Designing a helical minibinder against a DUF192 protein

A phenylalanine at the start of a short helix was the most distinctive residue of this site on the DUF192 domain-containing protein from Olsenella profusa. Beyond it lay leucines and arginines, then strands and loops bearing a histidine and valines. All the structures and outcomes described here came from computational prediction, and none was measured.

Target sequence: MSATVVRHVRTPTWSGDVRVLDTFSQRLRGLLGTNASTLPVLICRCSSIHTVGMGYPIDVAFVDGRGVVCGVHRGLMPGKVVSCHGARCVLERPSHSGIWVRESERLEF

Starting binder, 81 residues: NEEEEEEEEEEEEELRRLMMLLILYVAKAIRKGKIKLAKLLFKIYLEAVDEGEEEGLDVSSKKLKKAAKKVRKKLEKYKNV

In silico complex, binder last:
């Protein structure tokens, strides 16, 4: 499996390195919750996610085609599906109390 | 070249395994009576099949197609519920 690309992302309130999931297999692994990384993941070309098979809650941000956060879910429990109309990618991480991106913020790469 | 073809074939086998896992999640949701969840997961499966075809990747197998057909037939019982 090829190594994933890591990009640094900034918003007015949050910054961090994220793993970019761009190939079909990377994106499918991200959707199935089989990643073993502590970094947040950015799933390209994605507007829906599920947490079936995951063992922990996740923090989620949907991002539209302009790079603007259009939906946020914190503490999303396993066994759920969420989606956001208009989203072009999804940013997710294992839930924790730290700062997360906020709706209407723009991601800068 | 042969190295790129070998990597593509390994990726396709991994994808078939992941696609089967997704179908197993659909079946699990059906067994637990979570039909709405099962339908959503099956829709994700169908979209992944379409995307794999657009990427030129062979993400199907006879085993996967048979399993997917079984879960689709079970879900059709709830089409109007």
């Amino acid at each position: 499996m090829s190594a994933t690309v890591v990009r640094h992302v900034r918003t007015p309130t949050w910054s961090g390195d994220v793993r970019v999931l761009d190939t079909f297999s990377q994106r499918l692994r991200g959707l199935l919750g089989t990643n073993a990384s502590t970094l947040p993941v950015l799933i390209c070309r994605c507007s829906s996610i599920h947490t079936v098979g995951m063992g922990y809650p996740i923090d989620v941000a949907f991002v539209d085609g302009r790079g603007v956060v259009c939906g946020v879910h914190r503490g999303l429990m396993p066994g759920k599906v969420v989606s956001c109309h208009g989203a072009r990618c999804v940013l997710e991480r294992p839930s924790h109390s730290g700062i997360w991106v906020r709706e209407s913020e723009r991601l800068e790469f | 070249n042969e190295e790129e073809e070998e990597e593509e074939e390994e990726e396709e086998e991994e994808l078939r395994r992941l696609m089967m896992l997704l179908i197993l999640y659909v079946a699990k949701a059906i067994r637990k009576g979570k039909i709405k969840l099962a339908k959503l997961l099956f829709k994700i499966y169908l979209e992944a099949v379409d995307e794999g075809e657009e990427e030129g990747l062979d993400v199907s197998s006879k085993k996967l197609k048979k399993a997917a057909k079984k879960v689709r037939k079970k879900l059709e019982k709830y089409k109007n519920v």

In the starting model, the binder's first helix ran along the target's Phe24, Ser25, Leu28, Arg29 and Leu32 and reached His50 and Val52. Its second helix stretched from the target's Val81 back to Phe24, which a binder loop also touched. Each trial mutated the best binder so far, the incumbent, and was compared with it.

Trial 1 introduced L40R and E51Q in the second helix, and the calculation saw no real difference. Binder Arg40 lay against the target's Val81 as the leucine had, presumably using the hydrocarbon part of its side chain. Binder Gln51 stayed on the target's Phe24 but, being neutral, gave up the salt bridge to Arg27. That bridge seemed dispensable here, unless the two changes offset each other. The starting design remained the incumbent.

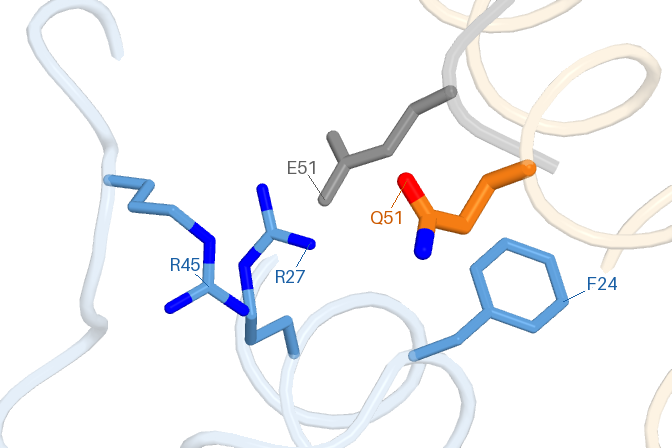
E51Q near the target's Phe24, Arg27 and Arg45, with the old side chain gray, the new one orange and target residues blue. These views use one predicted model apiece and draw its polar contacts as dashes; a bond that most other predictions lack is treated as absent in the text.

Trial 2 combined L22R, Y25F and E55L, and outperformed the incumbent in silico. Binder residue 22 left the target's Leu32 for Leu28, where the arginine both packed and hydrogen-bonded to the backbone. Binder Phe25 kept the tyrosine's contacts with target His50, Val52 and Gly53, though it and Leu18 both let go of the target's Leu32. At binder position 55, a glutamate that had grazed the target's Arg45 became a leucine resting on Phe24. Covering that ring with a nonpolar group plausibly helped, but the credit could not be divided. All three mutations were carried forward.

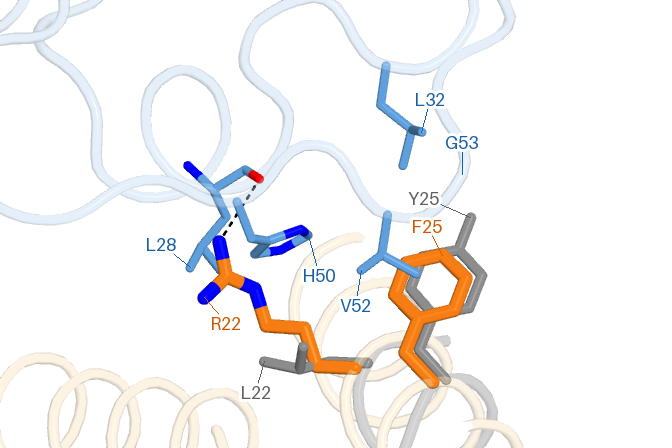
Y25F and L22R beside the target's Leu28, Leu32, His50, Val52 and Gly53.

Trial 3, with I44V and L55V in the second helix, was a predicted loss. Binder Ile44 had only brushed the target's Ser48 and Val81, and the shorter valine only brushed His50. Binder Val55 still reached the target's Phe24, while Phe25 lost contact with the target's His50. Smaller side chains probably filled the interface less well, and valine is also a poor helix former.

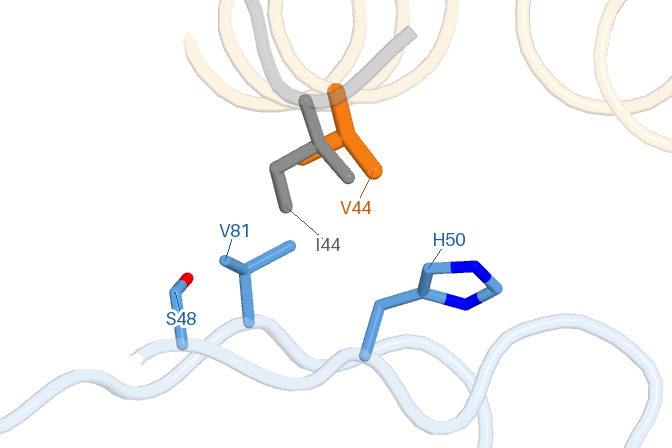
I44V with the target's Ser48, His50 and Val81.

In trial 4, R22F, L41Q and A48S were disfavored by the calculation. Binder Phe22 stayed against the target's Leu28 but could not donate the arginine's hydrogen bond. Binder Leu41, in the second helix, had spanned target His50, Val52 and Val81, whereas glutamine held only Val52. Binder Ser48 settled against the target's Leu28, and Phe25 again came away from the target's His50. Polar groups on these largely nonpolar surfaces may have been part of the cost.

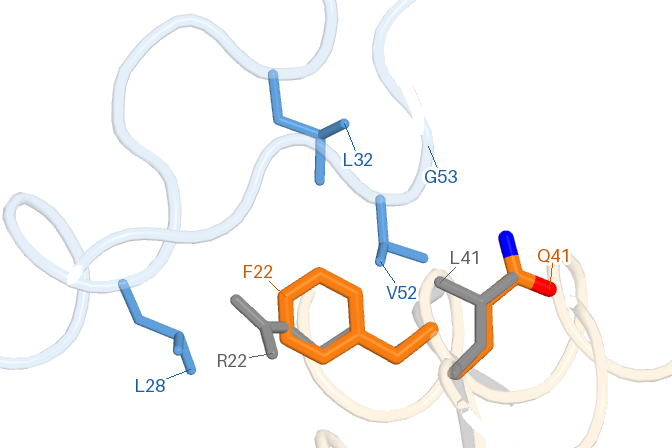
L41Q and R22F near the target's Leu28, Leu32, Val52 and Gly53, with the old binder laid onto the new pose.

L18A, F25L and L40M made up trial 5, which was far inferior by the score. The complex could not be modelled reliably, so there were no new contacts to interpret. In the incumbent, binder Leu18 had covered target Ser25, Leu28 and Arg29, binder Phe25 had covered His50, Val52 and Gly53, and binder Leu40 had met Val81. Shrinking two well-separated supports on the first helix was a likely cause.

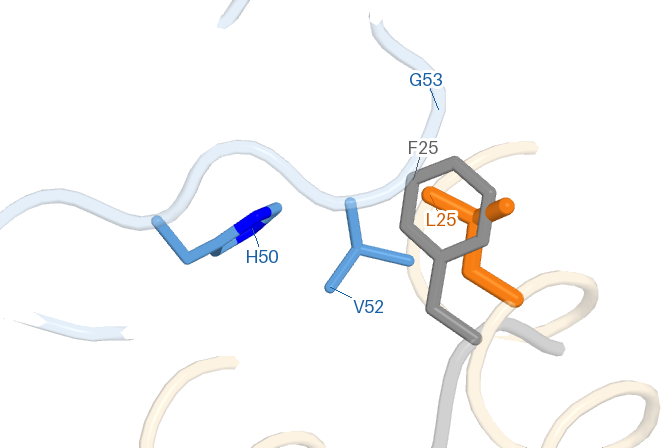
F25L alongside the target's His50, Val52 and Gly53.

Trial 6 brought E11N, E14D and E51L, and was predicted to weaken binding greatly. Here too the binder's placement was uncertain. The mutations altered binder glutamates that had hydrogen-bonded to the target's Ser25, paired with its Arg29 and paired with its Arg27, respectively. Since the Arg27 bridge had been given up without evident cost in trial 1, suspicion fell more on the first-helix changes, although leucine at 51 could not be cleared.

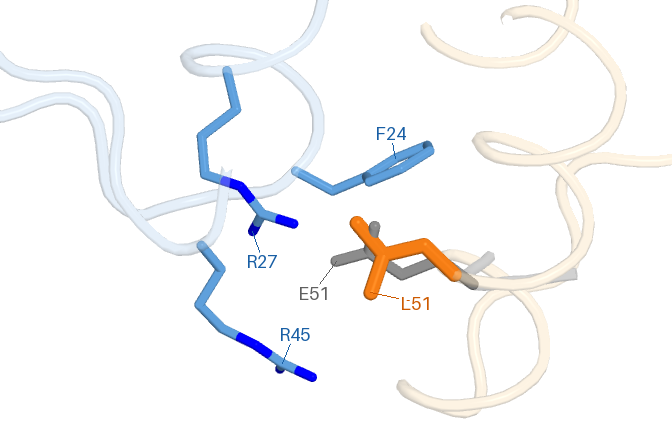
E51L with the target's Phe24, Arg27 and Arg45.

Trial 7 paired E11D with I44M for a predicted gain. Where the isoleucine had hardly reached, the longer, flexible binder Met44 lay across the target's Ser48, Ile49, His50 and Val81. Binder Asp11 lost the glutamate's hydrogen bond to the target's Ser25 and found no stable replacement. In addition, binder Arg17 came near the like-charged target Arg29, and binder Arg22 stopped packing against the target's Leu28. The methionine thus looked the likelier source of the gain, consistent with valine's poor showing there. Both mutations entered the incumbent.

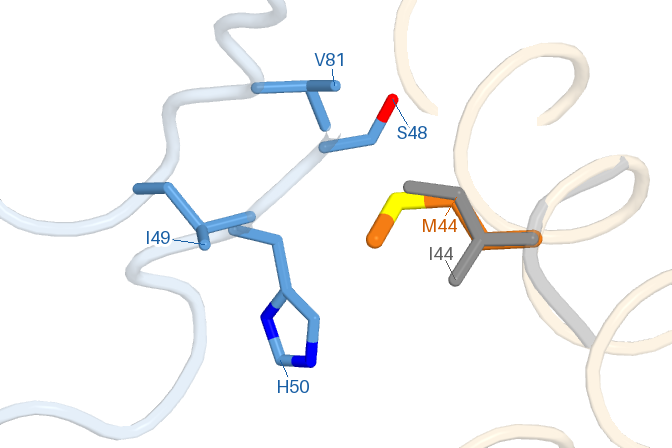
I44M among the target's Ser48, Ile49, His50 and Val81.

With L15G and E51D, trial 8 outperformed the incumbent in silico by a wide margin. Binder Leu15 had leaned on the target's Phe24, while glycine only skimmed Phe24, Ser25 and Leu28. Binder Asp51 preserved both the Phe24 contact and the salt bridge to the target's Arg27. The striking change was at binder Asp11, which now touched the target's Phe24 and hydrogen-bonded to the backbone of Phe24 and Ser25. The first turn of a helix has free amide groups that suit a carboxylate, and removing the leucine may have let the aspartate approach them. Neither mutation was tested alone, and both were kept.

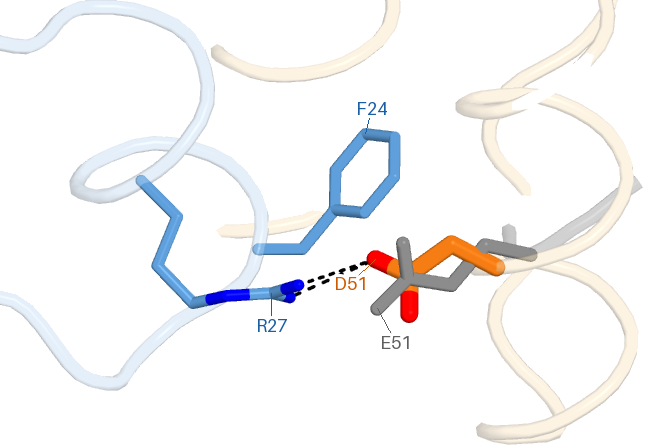
E51D next to the target's Phe24 and Arg27.

Trial 9 tested R22L and L41I and came out level by the score. In the incumbent, binder Arg22 by now hydrogen-bonded to the target's His50, and leucine replaced that with a nonpolar contact to the same residue. Binder Ile41 retained the target's Val52 but lost His50 and Val81. Either both changes were tolerated or one compensated for the other. The incumbent stayed.

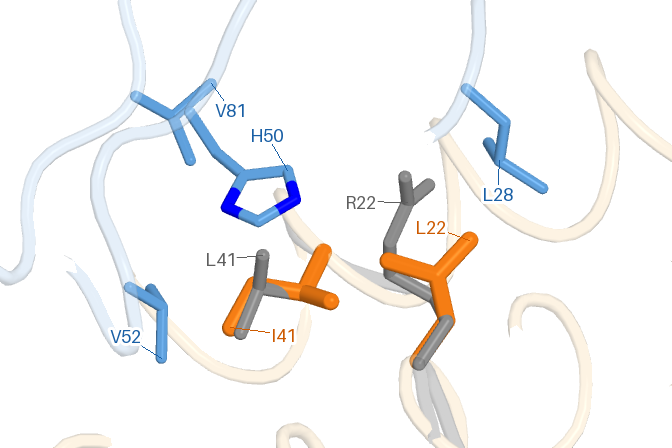
L41I and R22L with the target's Leu28, His50, Val52 and Val81.

The calculation strongly disfavored trial 10, which carried R22E, L37Y and G52W. Binder Glu22 still hydrogen-bonded to the target's His50 and lay against it and Leu28. Binder Tyr37 abandoned the target's Val52 for Gly79 and Val81, with a hydrogen bond to the Gly79 backbone. Binder Trp52 reached the target's Phe24, which glycine had scarcely met. Meanwhile binder Leu40 and Leu41 both lost the target's Val81, suggesting that the bulky newcomers displaced existing packing.

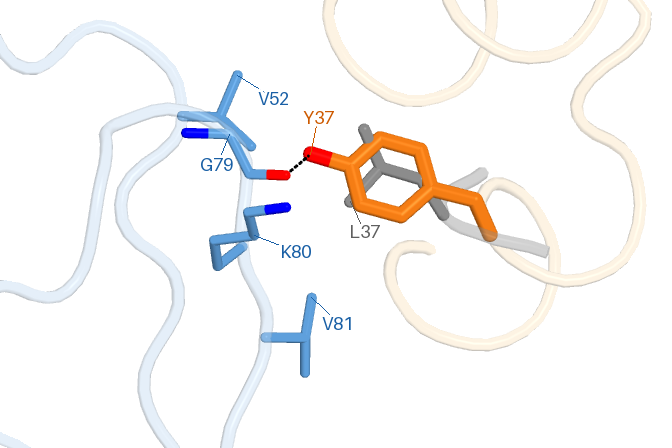
L37Y near the target's Val52, Gly79, Lys80 and Val81.

Trial 11, with E14K, M19I and G52N, gave a large predicted loss. Binder Glu14 had rested against target Ser25 and Arg29 and formed a salt bridge with the latter. Lysine, carrying the same charge as that arginine, merely grazed Ser25. Binder Ile19 kept the methionine's contacts with target Phe24 and Leu28. Binder Asn52 touched the target's Phe24 and hydrogen-bonded to Arg27, but binder Asp51 lost both those partners and Leu55 lost Phe24. Charge reversal and crowding around the ring could each have contributed.

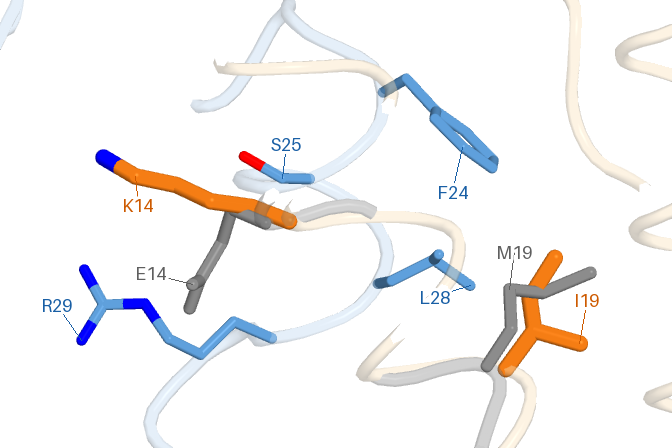
M19I and E14K beside the target's Phe24, Ser25, Leu28 and Arg29.

In trial 12, E14A, R22M and V59W underperformed in silico. Binder Ala14 had neither the reach nor the charge to engage the target's Arg29, and binder Met22 traded the hydrogen bond to the target's His50 for a glancing contact. In the binder loop, Trp59 met the target's Phe24 just as valine had. Because position 22 had gone without its hydrogen bond in trial 9, the missing salt bridge was the more persuasive explanation.

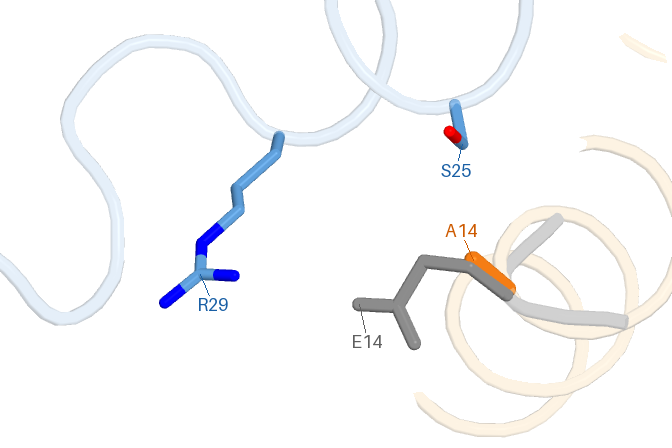
E14A with the target's Ser25 and Arg29.

Trial 13 made D11K, D51Y and V59F, and was predicted to weaken binding sharply. Binder Asp11 had been hydrogen-bonded to target Thr23 and Ser25 and to the backbone of Phe24 and Ser25. Lysine, whose side chain cannot accept such bonds, was left just brushing Ser25. Binder Tyr51 lay against target Phe24 and Arg27 and hydrogen-bonded to Arg45, but gave up the salt bridge. Binder Phe59 remained on the target's Phe24, and Glu14 packed less closely with the target's Arg29. Losing the cap on the target helix was probably the main damage.

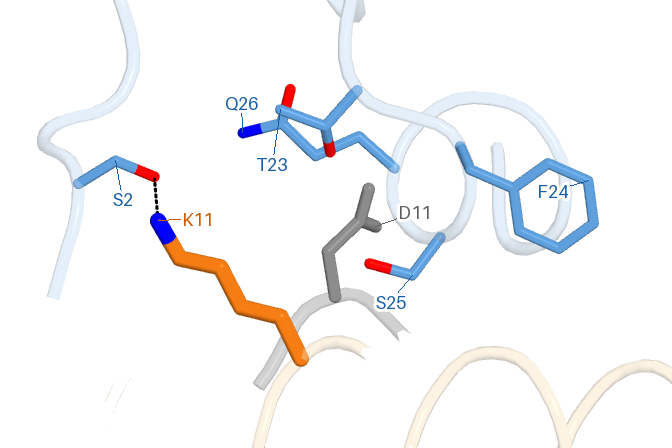
D11K near the target's Ser2, Thr23, Phe24, Ser25 and Gln26.

L40Q and G52A, in trial 14, produced no appreciable predicted change. Binder Gln40 kept the contact with the target's Val81, as arginine had earlier, so this position appeared to accept long polar side chains. Binder Ala52 and Ala48 both came against the target's Phe24 without displacing their neighbors. A methyl group apparently fitted at 52, but the pair offered no advantage and was not kept.

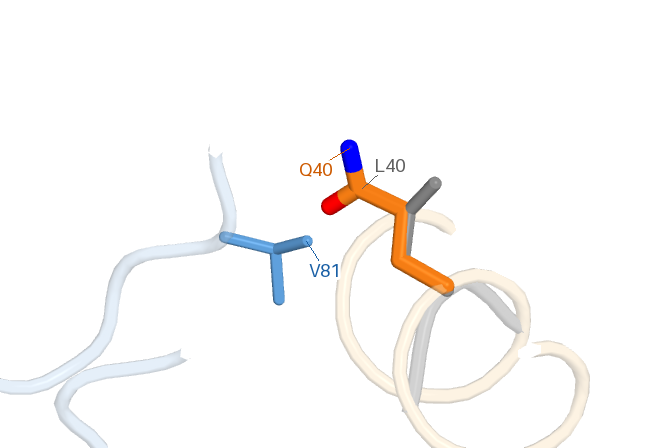
L40Q beside the target's Val81.

Trial 15 changed the second helix with L41T and E47L, and was much inferior by the score. Binder Thr41 had no lasting hold on the target, forfeiting His50, Val52 and Val81. Binder Leu47 made no stable contact either, though the glutamate had only grazed the target's Ser48. The loosening spread, with binder Phe25 losing target His50, Leu37 losing target Val52, and Glu14 no longer packing against target Arg29. Threonine was probably too small and polar to support this patch.

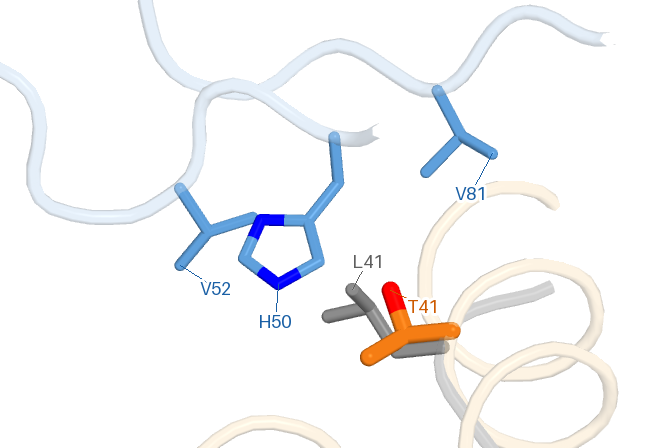
L41T with the target's His50, Val52 and Val81.

Trial 16 introduced D11P and F25R, and underperformed heavily in silico. Binder Pro11 and Gly15 made backbone hydrogen bonds to the target's Ser25, but the aspartate's wider network was gone. Binder Arg25 held the target's Val52 without the phenylalanine's contact to His50, and binder Glu14 and Leu18 both stopped packing against the target's Arg29. The first helix seemed to have lost its footing at both ends of the site.

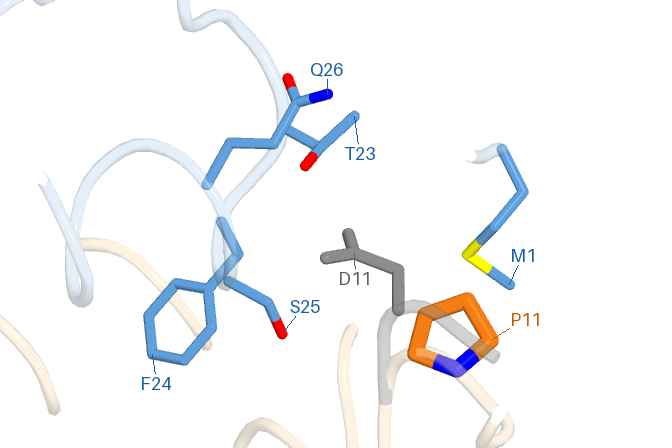
D11P near the target's Met1, Thr23, Phe24, Ser25 and Gln26.

For trial 17, F25P, L41I and E47Q amounted to a steep predicted loss. Binder Pro25 and Ile41 each touched only the target's Val52, both having lost His50 and the latter Val81 too. Binder Gln47 stayed marginal to the target's Ser48. Binder Arg22 regained its bond to the target's Leu28 backbone, while Leu37 left target Val52 and Glu14 loosened against target Arg29. With L41I already seen in a neutral trial, the proline was the leading suspect, since it removed the aromatic ring and tends to disrupt a helix.

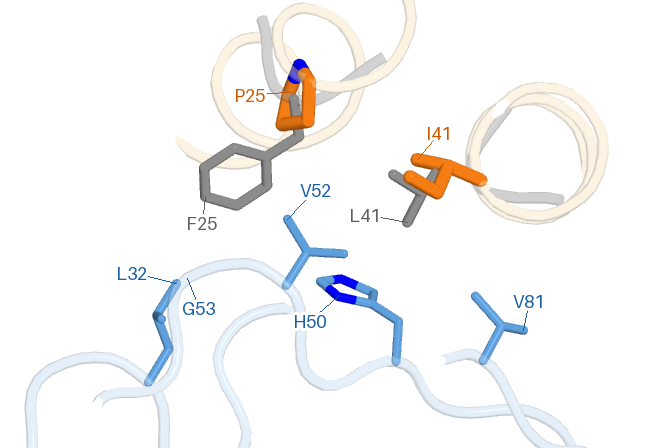
L41I and F25P among the target's Leu32, His50, Val52, Gly53 and Val81.

Trial 18 combined L18I, L37M and A48L, and was markedly disfavored by the calculation. Binder Ile18 kept the leucine's partners, target Ser25, Leu28 and Arg29, so its contacts explained little. Binder Met37 moved from the target's Val52 to Lys80 and Val81. Binder Leu48 pressed against the target's Leu28, which also received a backbone hydrogen bond from Arg22, but binder Asp51 and Leu55 both lost the target's Phe24. The extra bulk at 48 may have propped the second helix away from the ring.

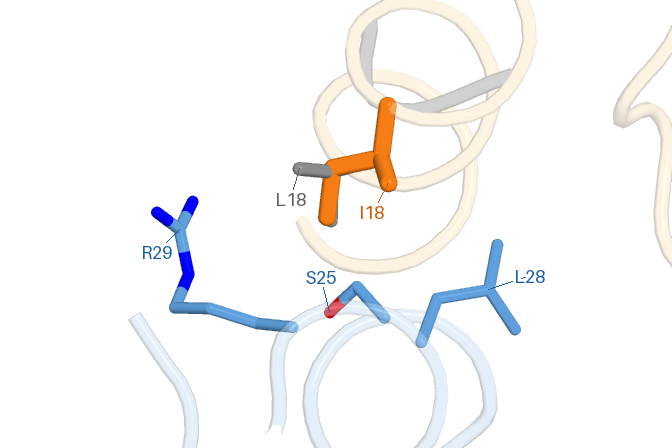
L18I with the target's Ser25, Leu28 and Arg29.

In trial 19, E14S and V59Y were predicted to weaken binding. Binder Ser14 only skimmed target Ser25 and Arg29, and the salt bridge disappeared. Binder Tyr59 sat against the target's Phe24, but neighboring Leu57 lost its own contact with the ring. Binder Asp11 drew closer to the target's Ser25, evidently without making up the difference. As in trial 12, the lost charge could not be separated from the larger loop residue.

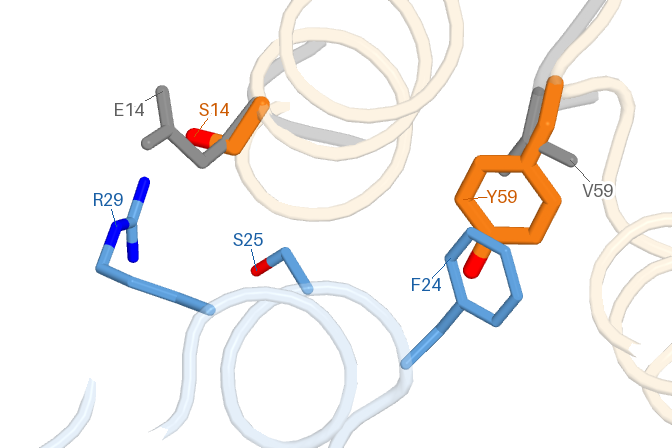
E14S and V59Y near the target's Phe24, Ser25 and Arg29.

The best design overall was therefore that of trial 8, carrying E11D, L15G, L22R, Y25F, I44M, E51D and E55L. It was far superior to the start by the score, and its interface was modelled with confidence.

Final binder: NEEEEEEEEEDEEEGRRLMMLRILFVAKAIRKGKIKLAKLLFKMYLEAVDDGEELGLDVSSKKLKKAAKKVRKKLEKYKNV

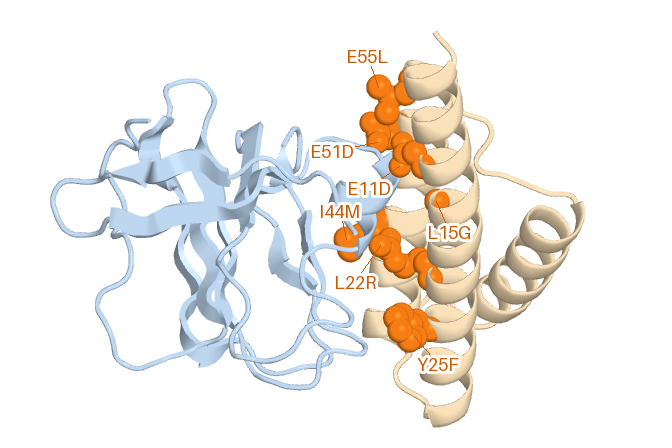
The whole final complex, with the target pale blue, the binder pale orange and the side chains that differ from the start as orange spheres.

With the caution that mutations always came in groups, the predictions favored a binder that capped the target's short helix, enclosed Phe24 and filled the patch around His50. At the helix, that meant aspartate at binder position 11, accompanied by glycine at 15, with glutamate at 14 for the target's Arg29 and leucine at 18 across its Leu28. Around the target's Phe24, they favored binder Met19, Leu55, Leu57 and Val59, together with Asp51, which also paired with the target's Arg27, and small residues at binder positions 48 and 52. Over target His50, Val52 and Val81, they favored an aromatic ring at binder position 25, leucine at 37, leucine or perhaps isoleucine at 41, and the reach of methionine at 44. Binder positions 22 and 40 looked more accommodating, taking arginine or leucine. The predictions went against designs with lysine at binder position 11 or 14, a nonaromatic residue at 25, a polar one at 41, or added bulk at 37, 48, 52 or 59, where new contacts often came at the expense of existing ones.